Antibody mutations at the surface of an OmpR/PhoB-type domain

The binder covered a patch of helices, strands and loops on an OmpR/PhoB-type domain-containing protein from Enterobacterales. This surface was largely polar and charged, with a tryptophan on one helix and an arginine on a loop. The binder was an antibody Fv, made of heavy-chain and light-chain variable domains.

Target sequence: MMERNLFGFIIDNDIQLDIANKRLVRINSLSPDKLVLFSAVTLNDAMMRLLVFLLLQHGNGEELSKNEILKKVWDDNHYSSSSQKLWQTVKELRLRLSAIGLPHDFIVNVRGSGYTLNNPVVTPLFYE

Starting design: VH: QVQLVQSGAEVKKPGASVKVSCKASGYTFTQHQMEWVRQAPRQGLEWMGEIAPPNGKTRLNQKFKDRVTMTRDTSTSTVYMELSSLRSEDTAVYYCAREGDPFDGEYWGQGTLVTVSS VL: DIVMTQTPLSLSVTPGQPASISCRSSQSFKESDLVIELYWYLHKPGQPPQLLIYEASNRASGVPDRFSGSGSGTDFTLKISRVEAEDVGVYYCMQDLQRPPTFGGGTKVEIK

All structures and binding effects described here were computed, and none was measured. Residues are numbered sequentially along each chain, not by an antibody scheme. Each candidate was made from, and compared with, the best design so far, called the reference.

The candidate with heavy-chain F103L was predicted to bind more weakly than the reference, here the starting design. In CDR-H3, F103 had rested against target S83, Q84 and W87. The leucine variant could not be placed reliably, so its contacts were unknown, but a broad aromatic ring plausibly covered this helical patch better. Phenylalanine stayed.

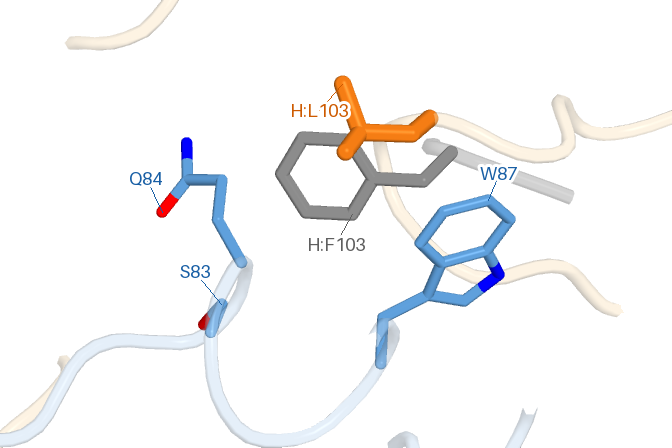
Heavy-chain F103L, with the old side chain in gray, the new one in orange and target S83, Q84 and W87 in blue. Dashes in these pictures mark polar contacts in a single prediction; the text goes by what most predictions agree on, which may be fewer bonds.

Light-chain R99A greatly weakened predicted binding and was dropped. This CDR-L3 arginine had formed a salt bridge with target E63 and lain against target R111. The modelled pose with alanine was too uncertain to interpret, though a methyl group has neither the charge nor the reach to replace arginine.

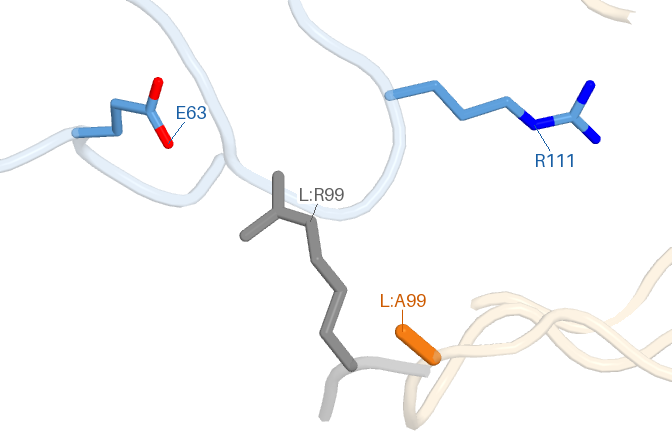
Light-chain R99A with target E63 and R111.

According to the model, light-chain M94Q likely had little effect on binding, and the reference stood. Methionine and glutamine alike only grazed target R111 from this CDR-L3 position. A salt bridge appeared elsewhere, between heavy-chain D101 and target K66, without a clear net benefit.

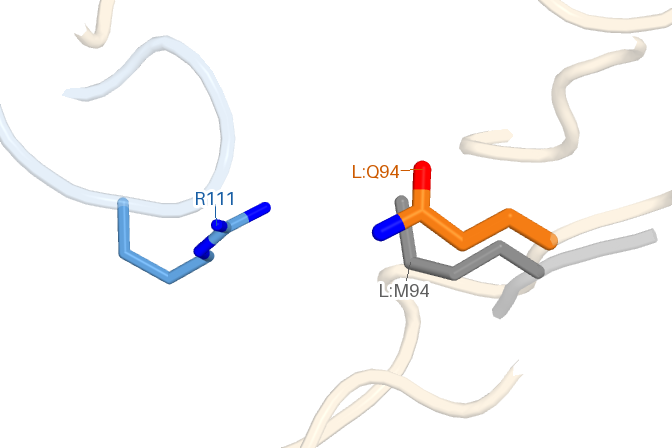
Light-chain M94Q with target R111.

Our model suggested that heavy-chain Q33A enhanced recognition of the target, and this candidate became the reference. In CDR-H1, alanine gave up glutamine's hydrogen bonds to target E63 and the R111 backbone, but kept the backbone-to-backbone bond with target N109 and the contact with V110.

Elsewhere, heavy-chain E50 no longer sat close to the like-charged target E63, heavy-chain P54 met target D105, and heavy-chain P102 met target S83. The hydrogen bond to target W87 passed from heavy-chain D104 to D101. The smaller side chain may have let the interface settle with less repulsion, outweighing the lost bonds.

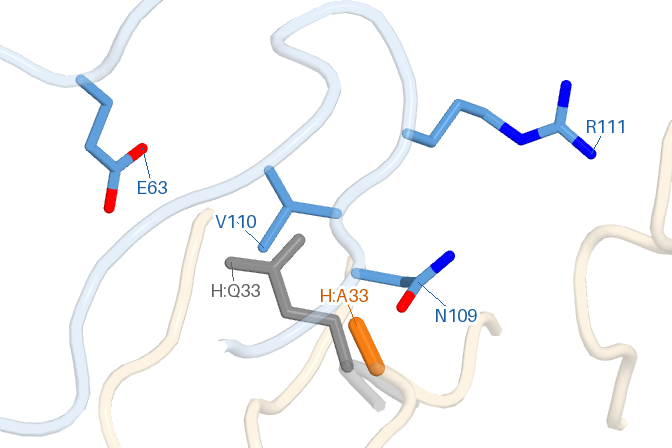
Heavy-chain Q33A with target E63, N109, V110 and R111.

Against this new reference, the heavy-chain D101I candidate was predicted to bind about equally and was not kept. The CDR-H3 aspartate had touched and hydrogen-bonded to target W87, whereas isoleucine found no lasting contact. Heavy-chain D104 regained its bond to that tryptophan, which may have compensated.

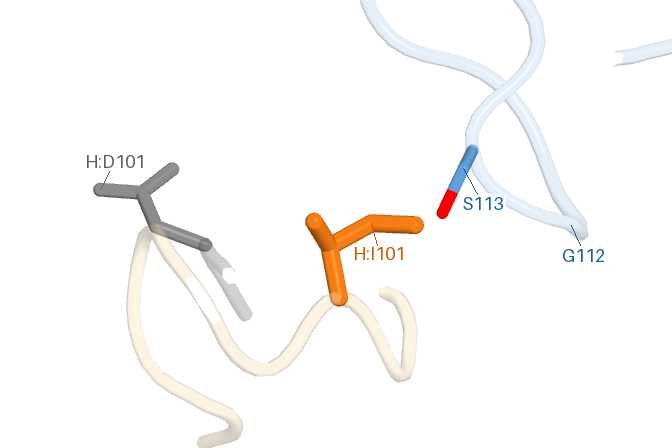
Heavy-chain D101I with target G112 and S113, the old binder overlaid on the new pose.

Light-chain D33T left predicted binding essentially unchanged, so aspartate remained. In CDR-L1, D33 had leaned on target N67, while threonine made no consistent contact. That interaction apparently contributed little.

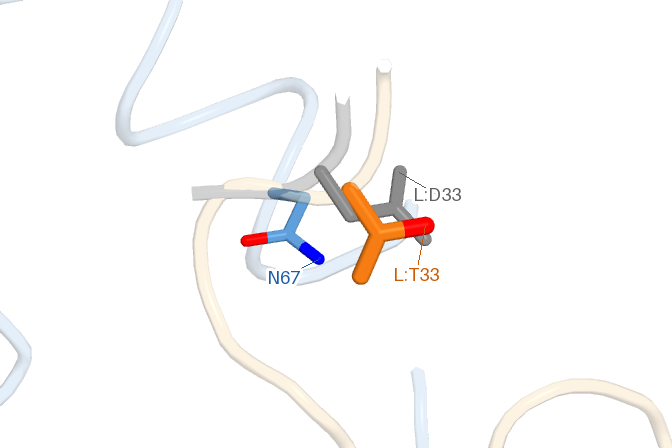
Light-chain D33T with target N67.

By the model's account, heavy-chain P54V likely diminished binding, and it was discarded. The CDR-H2 proline had nestled against target D105, V108 and N118. Valine kept the contacts with D105 and N118 but lost V108, and heavy-chain A33 lost touch with target V110. Proline's rigid ring may have shaped the loop to fit these nonpolar strand residues.

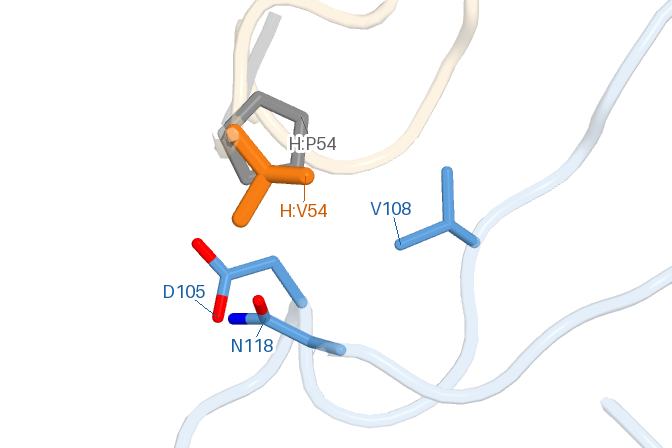
Heavy-chain P54V with target D105, V108 and N118.

Our model suggested that heavy-chain Q31M hardly affected recognition of the target, leaving the reference in place. The CDR-H1 glutamine had contacted target R94, hydrogen-bonded to the backbone of target H104 and paired its own backbone with that of target N109. Methionine preserved the R94 and N109 interactions and replaced the H104 bond with packing against target H104 and D105, apparently an even trade.

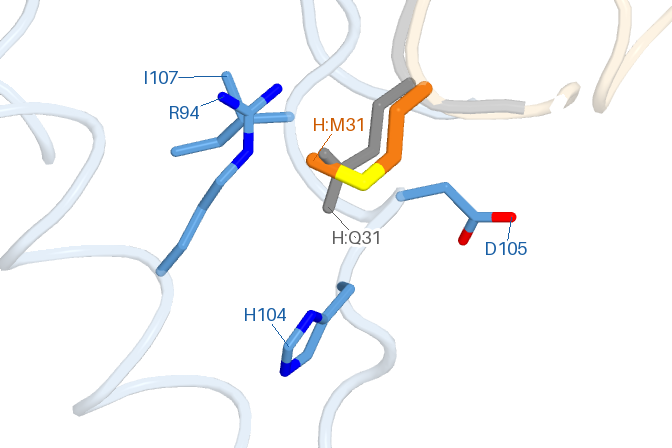
Heavy-chain Q31M with target R94, H104, D105 and I107.

The heavy-chain Q31N candidate was computed to bind more weakly than the reference and was set aside. Asparagine, one carbon shorter, still engaged target R94 and N109 and added a backbone hydrogen bond with R94. However, it lost the bond to target H104 without gaining methionine's extra packing, and contacts around target W87 also shifted. Taken together, the variants here suggested that reach mattered more than keeping an amide.

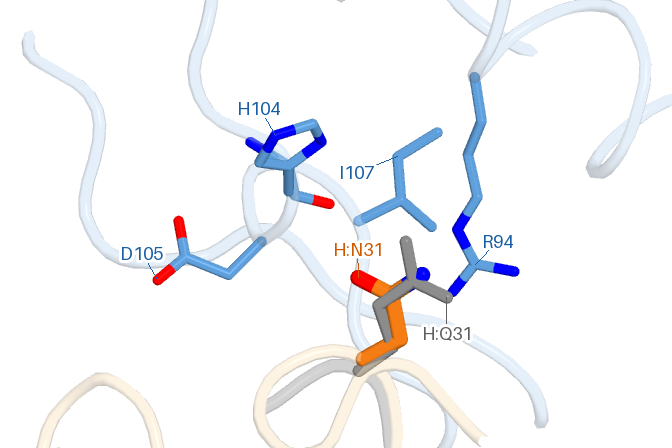
Heavy-chain Q31N with target R94, H104, D105 and I107.

Light-chain D33N had no appreciable effect on predicted binding and was not adopted. Asparagine resembles aspartate without the charge, but it did not hold the contact with target N67. Heavy-chain F103 also slipped away from target W87, at no evident cost.

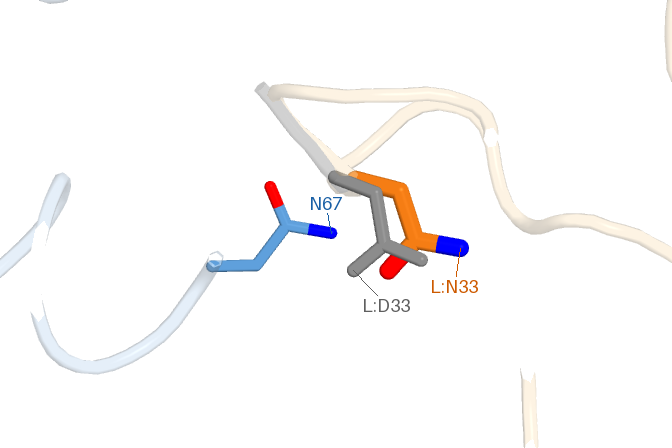
Light-chain D33N with target N67.

From what the model said, light-chain D33Q likely made little difference to binding, and the reference was retained. The longer glutamine also let go of target N67. With threonine, asparagine and glutamine all tolerated, neither that contact nor the negative charge seemed necessary in this version of the loop.

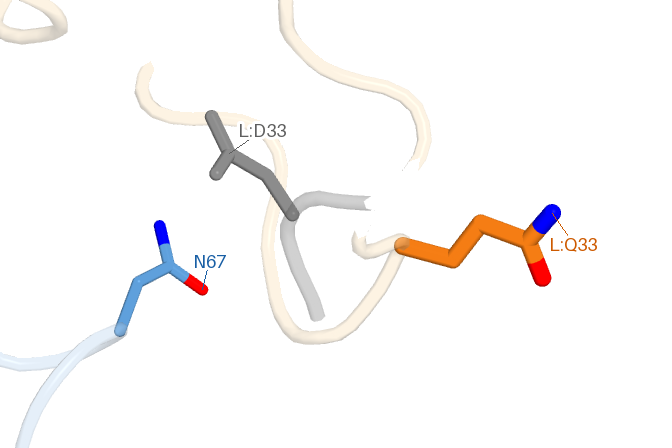
Light-chain D33Q with target N67.

Our model suggested that light-chain L34P improved recognition of the target, and it joined heavy-chain Q33A in the reference. The CDR-L1 leucine had touched target L70, K71 and D75 and made a backbone hydrogen bond to target N67. Proline lost that bond and the D75 contact, sitting instead against N67, L70 and K71 on the target helix.

Neighbouring light-chain D33 gained a salt bridge with target K71, while light-chain R99 lost a hydrogen bond to target S113. Proline restricts the backbone and may have held the loop in a shape suited to the helix. The earlier tolerance at light-chain D33 might therefore not carry over to this setting.

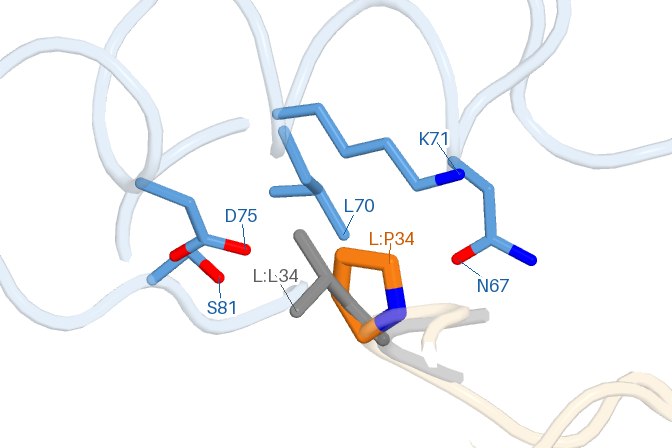
Light-chain L34P with target N67, L70, K71, D75 and S81.

Compared with the updated reference, the light-chain E55K candidate was predicted to bind far more weakly and was rejected. The CDR-L2 glutamate had formed a salt bridge with target K66 and a hydrogen bond with target S83. Lysine lost both and put a positive charge beside K66. Turning attraction into repulsion probably explained the large penalty.

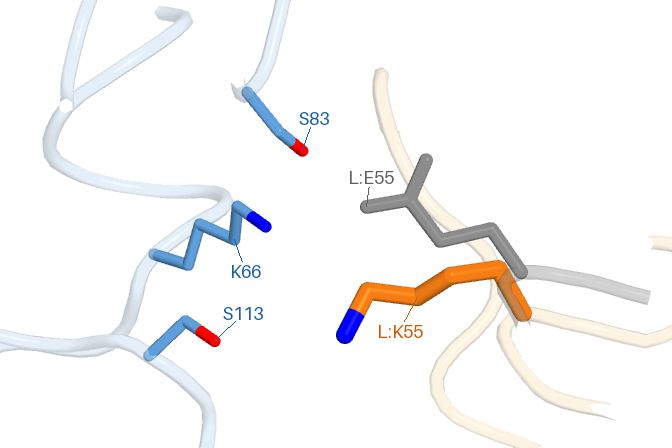
Light-chain E55K with target K66, S83 and S113.

Heavy-chain E35W sharply weakened predicted binding, so glutamate was kept. This CDR-H1 residue had both touched target R111 and formed a salt bridge with it, whereas tryptophan only touched it. Heavy-chain E99 also lost its salt bridge to that arginine, and heavy-chain E50 its hydrogen bond to the arginine's backbone. The bulky ring may have disrupted the acidic pocket while offering little in return.

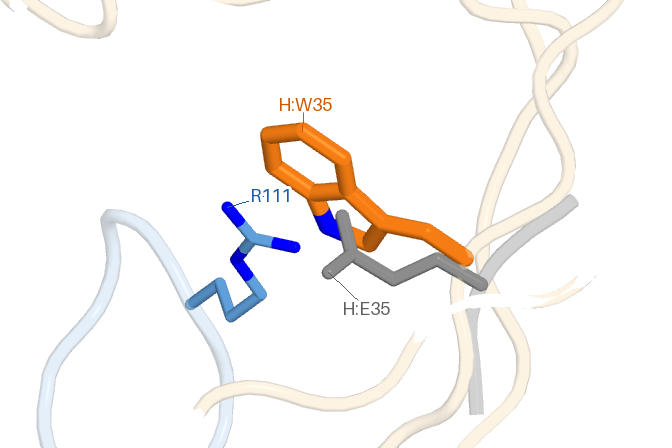
Heavy-chain E35W with target R111.

According to the model, light-chain P101F likely enhanced binding, and it was carried into the reference. Both residues contacted target R111 from CDR-L3, but phenylalanine offers an aromatic face, which can interact favorably with arginine's flat, positive end. New hydrogen bonds linked light-chain Y41 to target R111, light-chain R99 to target S113, and heavy-chain H32 to target N109.

Heavy-chain E35 and E99 lost their salt bridges to target R111, and heavy-chain E50 its bond to that residue's backbone. The same losses had accompanied heavy-chain E35W, so they alone could not explain that result. The placement of the ring and the replacement bonds probably made the difference.

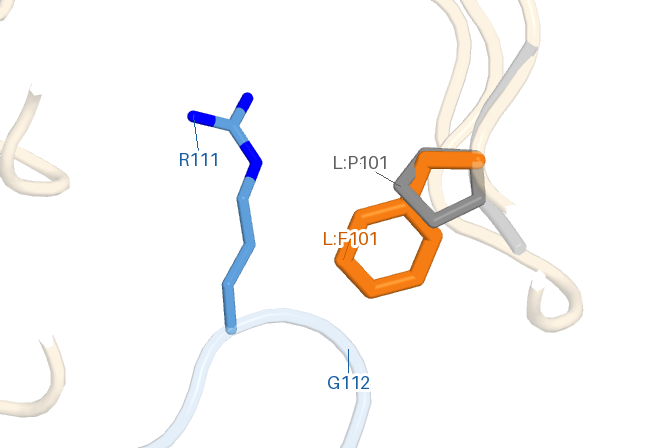
Light-chain P101F with target R111 and G112.

The best design overall combined heavy-chain Q33A with light-chain L34P+P101F. It was predicted to bind far better than the start, and its interface was modelled with confidence.

Final design: VH: QVQLVQSGAEVKKPGASVKVSCKASGYTFTQHAMEWVRQAPRQGLEWMGEIAPPNGKTRLNQKFKDRVTMTRDTSTSTVYMELSSLRSEDTAVYYCAREGDPFDGEYWGQGTLVTVSS VL: DIVMTQTPLSLSVTPGQPASISCRSSQSFKESDPVIELYWYLHKPGQPPQLLIYEASNRASGVPDRFSGSGSGTDFTLKISRVEAEDVGVYYCMQDLQRPFTFGGGTKVEIK

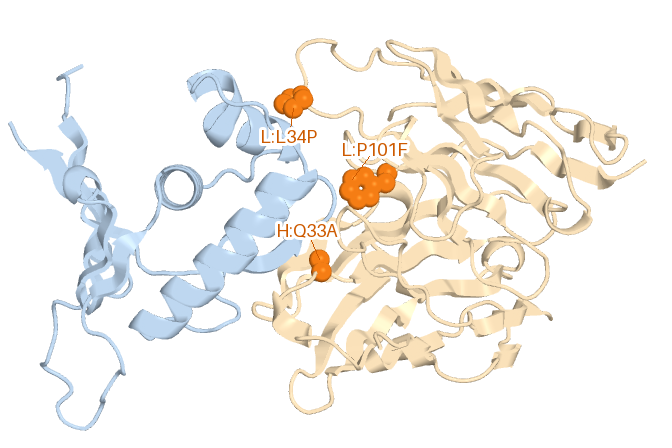
The final complex, with the target in pale blue, the binder in pale orange and the side chains that differ from the start as orange spheres.

Against this target, the predictions favored surrounding its R111 with aromatic and acidic side chains, namely light-chain F101, Y41 and D96 and heavy-chain E106, with light-chain R99 alongside. The target's helices were best met by an acid at light-chain 55 for K66, proline at light-chain 34 for N67, L70 and K71, and an aromatic ring at heavy-chain 103 for Q84 and W87. Along the target strand around N109, the preference was for a long side chain at heavy-chain 31, a small one at heavy-chain 33 and proline at heavy-chain 54.

Light-chain 33 and 94 and heavy-chain 101 tolerated the mutations tried. The predictions argued against a positive charge facing target K66, a bulky ring at heavy-chain 35, valine at heavy-chain 54, and shorter side chains at light-chain 99 or heavy-chain 31 and 103.